User: How does a small protein grip a surface where acidic side chains, exposed strand backbone and hydrophobic residues lie side by side? The site is on the ATP synthase epsilon chain from Lachnospiraceae, and the binder is a 68-residue minibinder.

Target: MEALMQLQIITPDHLMCDESVKMVEMRTAEGEIGVLPGHIPVTVMMAPGVTHITKADGSIRHIAIHDGFVEIQPDKVSIMAEIAEWPEEVDLDRAKAALSRARERITNPGPDTDIARARRAWARAAARIELLTREW

Starting binder: MKISKYRGFLALTKDDDPSSGILQLRIKNPTPEEIERLKRFVLEILKKAGVPEEEAKRIAEEFIRRVR

In silico complex, binder last:
Amino acid sequence: MEALMQLQIITPDHLMCDESVKMVEMRTAEGEIGVLPGHIPVTVMMAPGVTHITKADGSIRHIAIHDGFVEIQPDKVSIMAEIAEWPEEVDLDRAKAALSRARERITNPGPDTDIARARRAWARAAARIELLTREW
Amino acid sequence: MKISKYRGFLALTKDDDPSSGILQLRIKNPTPEEIERLKRFVLEILKKAGVPEEEAKRIAEEFIRRVR
């Protein structure tokens, strides 16, 4: 029996998740971080990506997290996300179109193209596509 | 304090106990700037865990070498 910790995922409008979990795997500015109960306290910025939630029963849920930060404590993980999306909330065709537009701006930039913004849009779209198409 | 692997992550753990893990991290194709930032992050984590400075420096260097 593995130890548990509380996971909260909060956006400005919703409490997306508040449950006991065995592990959370997240994409952050420092890289991909796995969190188990007992993790040293740290706060890091989230990067666009799919977060993997290993529930108390051992099953795994996946959620796309875009922009935000995570506060890690030994018994609790709090993700404050600007946008968080379960698979049911993502439109694959719109995500593919957004990816294509962002890729075009990155590869064929105009004189006023903000490349950093285009790369972030690409990363968000890529995370949405991964959420829906990757076999977990 | 040891550097080990846990479920595909490079981990900092106490005596190979995964529940005592203070960091599990992986990063793909890090740039030199990302490596320098990560080194400072790992040192901060080790300092918070009470690791003496000289030992923390050695562990952080080894961690960075393995993450590449």

Advisor: It has to bury nonpolar surface while leaving polar groups with partners or access to water. All structures and binding effects here come from computer modelling, not measurement. Initially, the binder's third strand pairs with the backbone of target E32 and G34, while its first helix lies over target E30, I33, I40, V42 and V44.

User: What happens to the binder with F9R+Q24M?

Advisor: This pair is expected to hurt badly. Binder F9, in the second strand, rests against target M23, E25, E32, I33 and G34, and Q24, in the third, pairs with target G34. The mutant cannot be placed reliably. Arginine might suit the glutamates yet replace the flat ring poorly, though either mutation could be responsible.

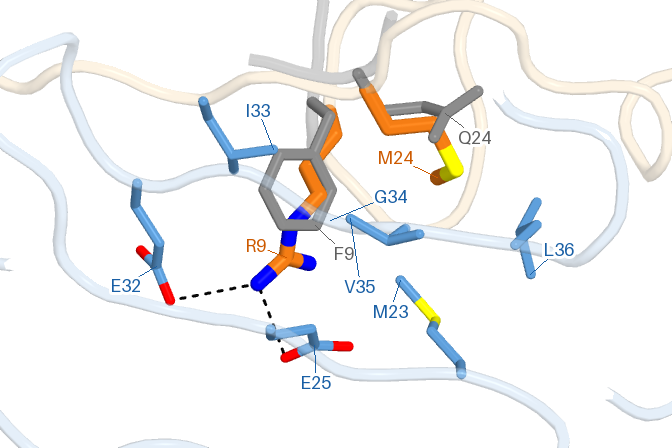
F9R+Q24M, with old side chains gray, new ones orange and target residues, including E25, E32 and G34, blue. These views use one predicted model apiece and draw its polar contacts as dashes; a bond that most other predictions lack is treated as absent in the text.

User: And F9Y+R37K?

Advisor: That is expected to hurt. Tyrosine keeps the ring's contacts and adds a hydrogen bond to target E25. In the binder's first helix, however, R37 leans on target E30 and forms a salt bridge, whereas lysine only grazes target A29 and E30. The lost bridge may outweigh the new bond.

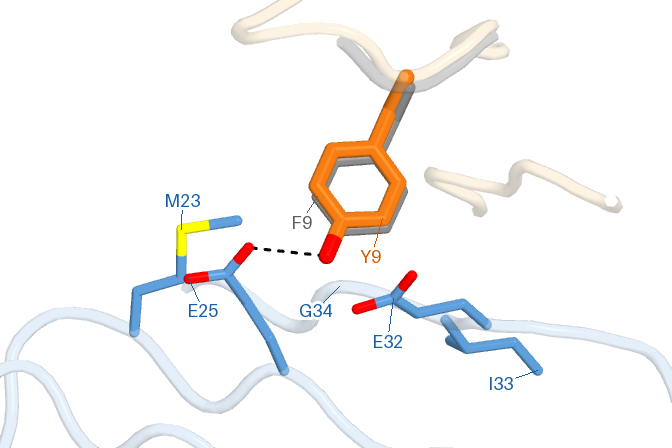
F9Y beside target M23, E25, E32, I33 and G34.

User: What about F9E+F41D?

Advisor: These mutations are expected to hurt severely. Besides the F9 ring, they remove binder F41, which reaches from the first helix to target E30, I33, V42 and V44. No dependable arrangement emerges. Both carboxylates would face acidic neighbors, so repulsion and lost hydrophobic burial are plausible causes.

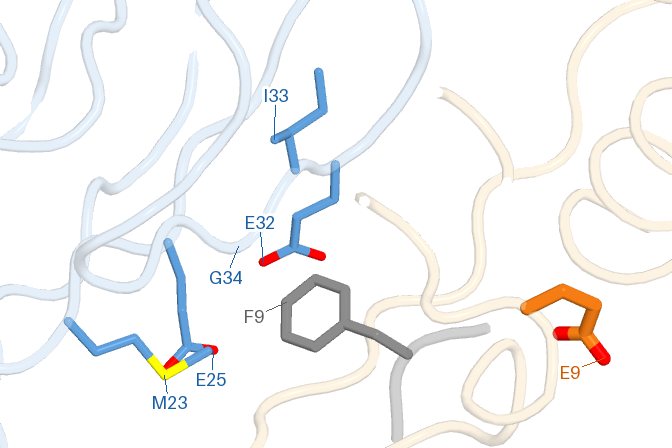
F9E overlaid on the earlier design's pose, near target M23, E25 and E32.

User: How does L25I+R26H fare?

Advisor: It is expected to hurt a great deal. In the binder's third strand, L25 touches target E30, while R26 forms salt bridges to target E25 and E32 and a backbone bond to the latter. The mutant's placement is uncertain. Histidine, shorter and mostly neutral, probably cannot maintain those bridges, but isoleucine's branching may matter too.

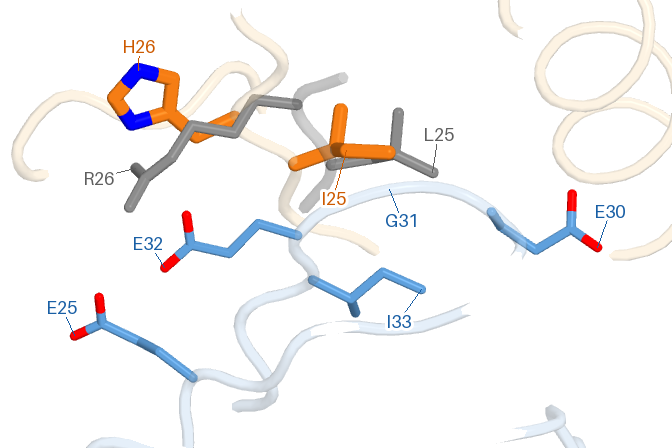
L25I+R26H with target E25, E30, G31 and E32.

User: What does Y6L+Q24L+R37K do?

Advisor: Little change is expected, so the starting binder remains the best design so far. Y6, in the binder's first strand, lies against target L36, which L6 hardly reaches. Binder L24 keeps the backbone bond to target G34 and picks up L36, while K37 again gives up the bridge to target E30. Elsewhere, binder L25 shifts from target E30 to G31, and K48 loses its packing against target I40. Gains and losses may cancel.

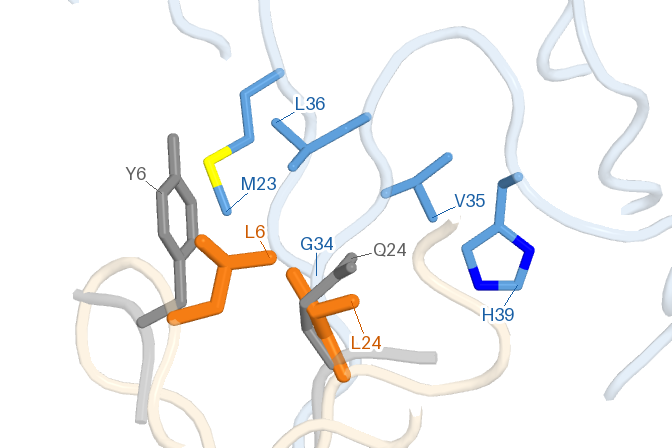
Y6L+Q24L near target G34, V35 and L36.

User: Suppose the mutant is L25D+F41L?

Advisor: It is expected to hurt sharply, leaving no trustworthy model of the complex. Aspartate would put a negative charge where binder L25 meets target E30, and leucine offers less surface than F41 for covering target I33, V42 and V44. Their effects cannot be separated here.

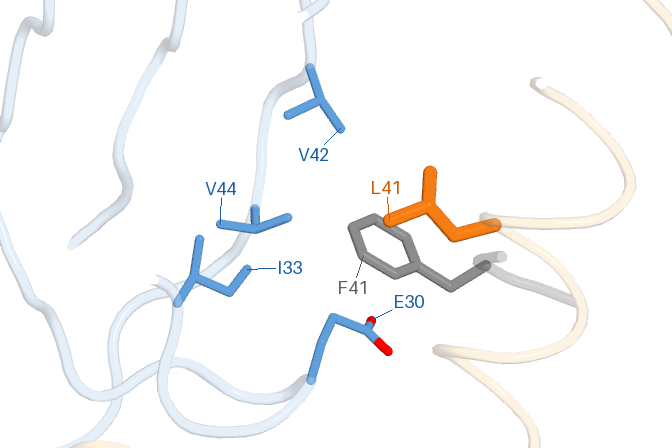
F41L superimposed on the earlier design's pose, with target E30, I33, V42 and V44.

User: And Y6L+Q24L?

Advisor: This pair is expected to help, and it becomes the best design so far. Binder L6 largely withdraws from target L36, but L24 now meets that residue while staying paired with target G34. Leucine plausibly suits this nonpolar neighbor better than glutamine, although neither mutation is tested alone. The earlier triple mutant differs only by R37K, which suggests that lysine cancels the gain there.

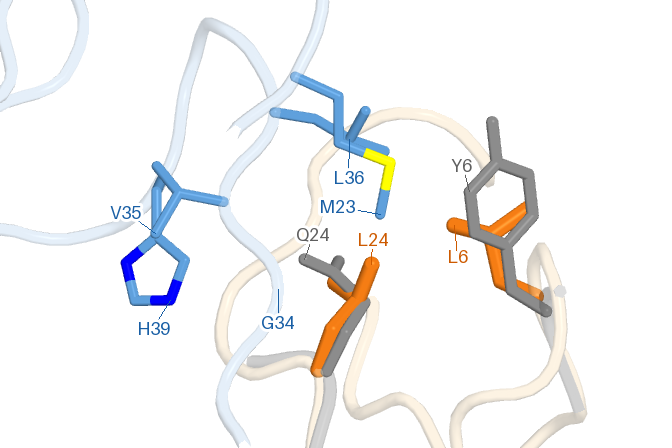
Y6L+Q24L alongside target M23, G34, L36 and H39.

User: What if F9Y alone is added to that?

Advisor: Tyrosine is expected to help, and it is carried forward. The ring still covers target E25, E32, I33 and G34, though contact with target M23 drops out in this model. Its hydroxyl forms a hydrogen bond to target E25, probably giving that carboxylate a partner at little cost in packing. This also points to R37K as the likely liability in F9Y+R37K.

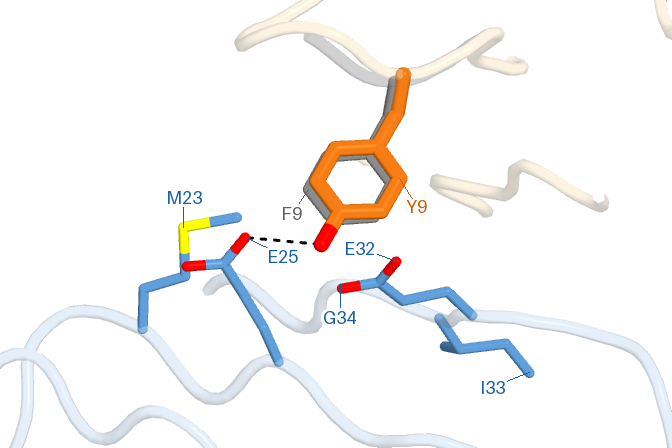
F9Y among target M23, E25, E32, I33 and G34.

User: How about R7P+F41M+K48I?

Advisor: Together they are expected to hurt heavily. Before mutation, binder loop residue R7 touches target M23, F41 covers the hydrophobic patch, and K48, in the first helix, lies along target I40 and hydrogen-bonds to the backbone of target P41. The new contacts cannot be assigned with confidence. Proline restricts the loop, methionine lacks a ring, and isoleucine's side chain cannot donate a hydrogen bond, so any could contribute.

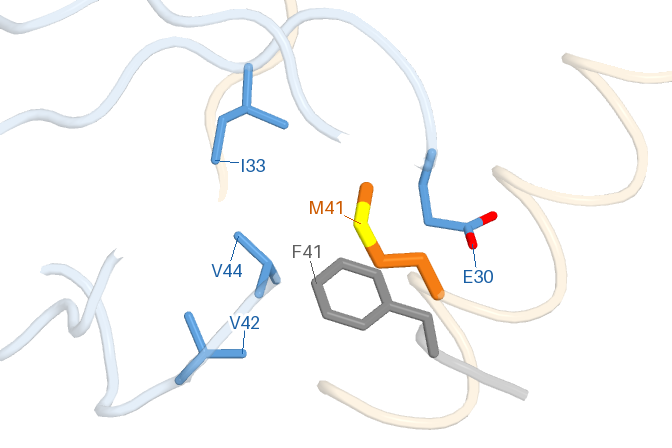
F41M with target E30, I33, V42 and V44.

User: What is predicted for L25F+F41L?

Advisor: This mutant is expected to hurt greatly. Binder F25 keeps target E30 and adds G31, but L41 retains only target E30, losing I33, V42 and V44. Binder L23 gains contact with target I33, while R37 loses its salt bridge. Uncovering the valines seems a likely cost, though F25 may share the blame.

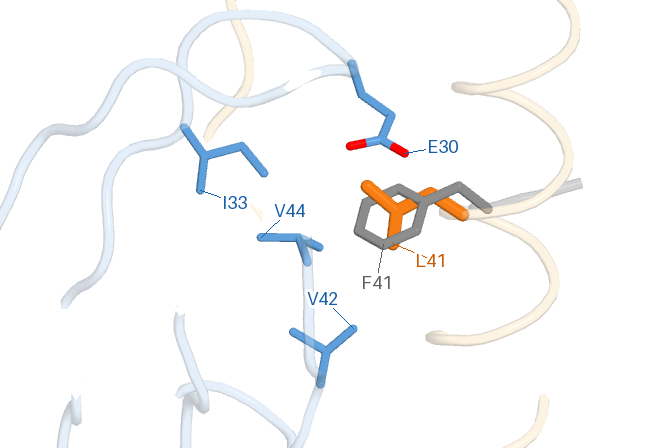
F41L and target residues E30, I33, V42 and V44.

User: And L25F+F41W?

Advisor: It too is expected to hurt considerably. Tryptophan reaches the same target residues as binder F41, and F25 again adds target G31. Only the packing of binder K48 against target I40 disappears, so the contacts do not explain so large a drop. F25, common to both mutants, remains a suspect.

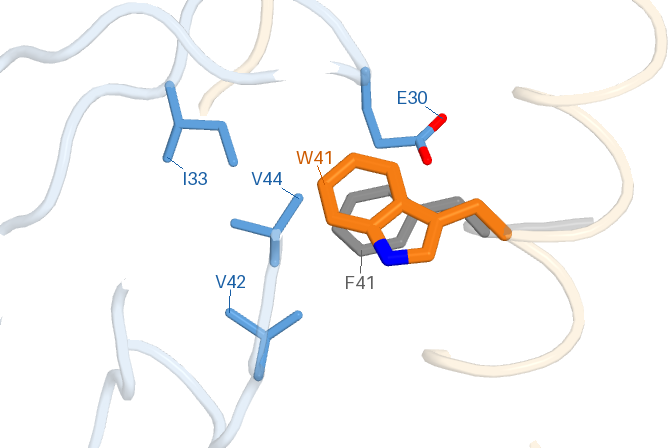
F41W next to target E30, I33, V42 and V44.

User: What follows from L38N+F41E?

Advisor: The combination is expected to hurt severely. Binder L38, in the first helix, only skims target E30, whereas F41 sits on the hydrophobic patch. The model finds no convincing fit for the mutant. Glutamate would bring charge against target I33, V42 and V44, close to acidic E30, which is probably unfavorable, and asparagine may weaken the helix.

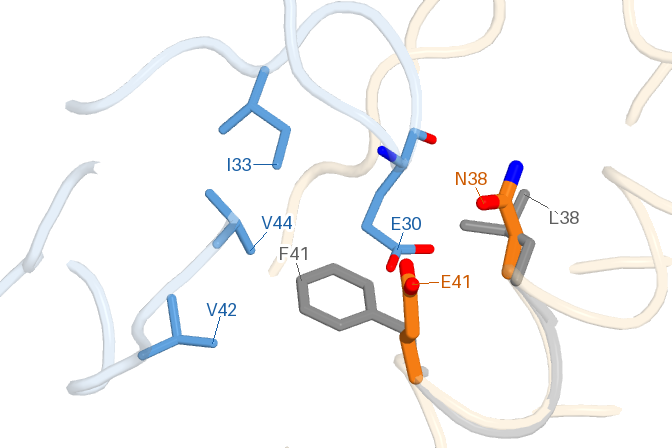
L38N+F41E laid onto the earlier design's pose, with target E30, I33, V42 and V44.

User: What about R37K+L38A+V67L?

Advisor: These are expected to help, and all three join the best design so far. Binder K37 exchanges arginine's bridge to target E30 for a hydrogen bond to the backbone of target A29. A38 loses leucine's faint touch on target E30, and position 67, in the binder's second helix, has no consistent target contact before or after. Binder L25 moves from target E30 to G31, which binder I27 releases. Since R37K appears costly earlier, its companions may let the helix settle differently, but no single mutation can take the credit.

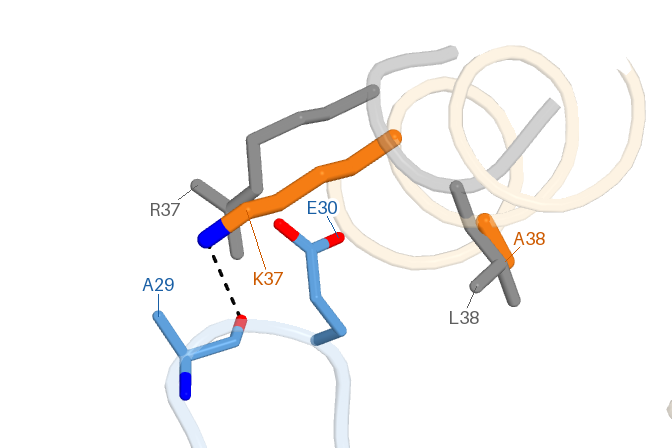
R37K+L38A beside target A29 and E30.

User: From there, what does L6F+K37P+F41Y do?

Advisor: It is expected to hurt markedly. Binder F6 makes fuller contact with target L36, but P37 loses the bond to target A29 and merely brushes E30. Y41 keeps target E30 and V44 while losing I33 and V42, and binder R7 leaves target M23. Proline may distort the helix, and a hydroxyl may be awkward on the nonpolar patch.

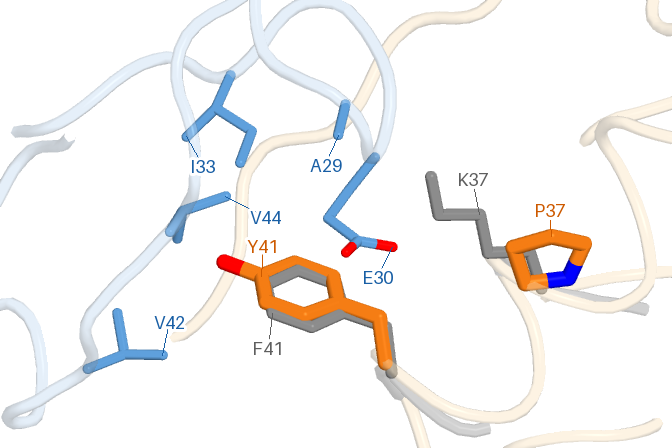
K37P+F41Y with target A29, E30, I33, V42 and V44.

User: How does Y9T+R26E compare?

Advisor: The pair is expected to hurt badly. In the best design so far, binder Y9 spans target M23, E25 and E32 through G34, with its hydrogen bond to E25, and R26 holds target E32 by both backbone and salt bridge. No reliable complex is predicted for the mutant. Threonine is probably too small to replace the ring, and glutamate would turn attraction into repulsion.

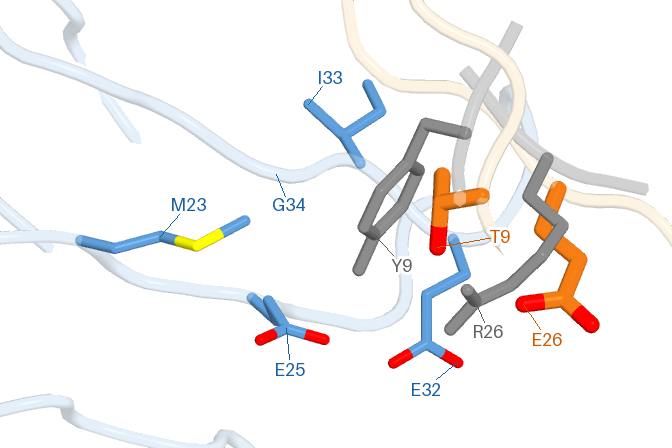
Y9T+R26E near target M23, E25, E32, I33 and G34.

User: And I22T+K28R+I45N?

Advisor: This set is expected to hurt a lot. T22, in the binder's third strand, preserves isoleucine's backbone bonds to target H39 and I40 and its packing on I40. Binder loop residue 28, previously without a steady partner, gains a salt bridge to target E32, and L23 gains target H39 and I40. In the first helix, however, I45 presses on target I40 and V42, whereas N45 scarcely reaches them or P41, and binder K48 loses its hold on target I40 and P41. Loosening this end of the helix plausibly outweighs the additions.

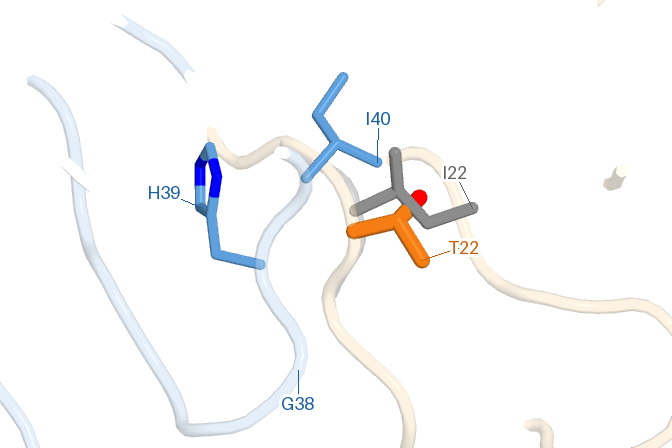
I22T beside target G38, H39 and I40.

User: What does L23W do?

Advisor: By itself, it is expected to hurt greatly. Binder L23, in the third strand, only grazes target H39, while tryptophan lies against both H39 and I33. Meanwhile binder F41 loses target I33, I45 loses target V42, and K48 stops packing against target I40. The bulky ring seems to gain its contacts by displacing the helix.

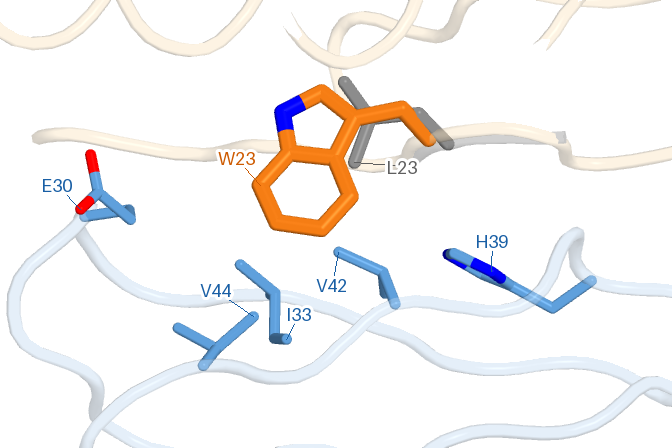
L23W with target I33, H39, V42 and V44.

User: Which design is best overall, and what does this target want?

Advisor: The best carries Y6L+F9Y+Q24L+R37K+L38A+V67L. It is predicted to bind far better than the starting binder, with a confidently modelled interface.

Final binder: MKISKLRGYLALTKDDDPSSGILLLRIKNPTPEEIEKAKRFVLEILKKAGVPEEEAKRIAEEFIRRLR

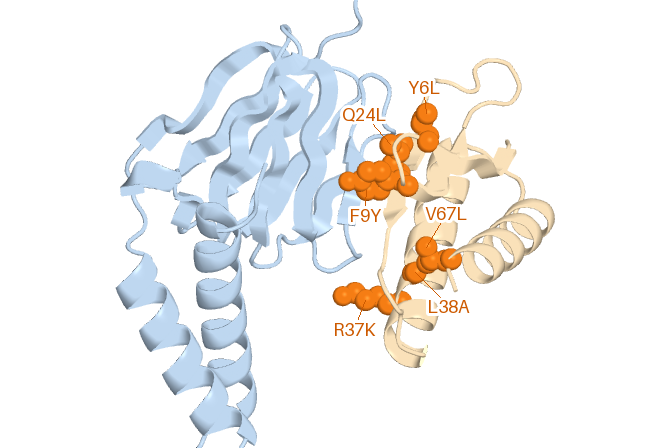
The whole final complex, with the target pale blue, the binder pale orange and side chains that differ from the start as orange spheres.

The predictions favor a binder strand whose positions 22, 24 and 26 pair with the backbone of target I40, G34 and E32. Leucine at 24, introduced together with leucine at 6, reaches target L36, and arginine at 26 complements target E32. Tyrosine at binder position 9 has the most direct support, combining ring packing with a hydrogen bond to target E25.

On the binder's first helix, they favor phenylalanine at 41 over target I33, V42 and V44, isoleucine at 45 against target I40 and V42, and lysine at 48 to reach the backbone of target P41. Every replacement of F41 fares much worse, although always alongside other mutations. Lysine at 37 is favored only in the company of A38 and L67.

They argue against acidic side chains facing the target's glutamates, polar ones on its hydrophobic patch, proline in the contacting helix, and extra bulk at binder position 23 or possibly 25. An added contact appears useful mainly when it leaves the strand pairing and helix packing intact.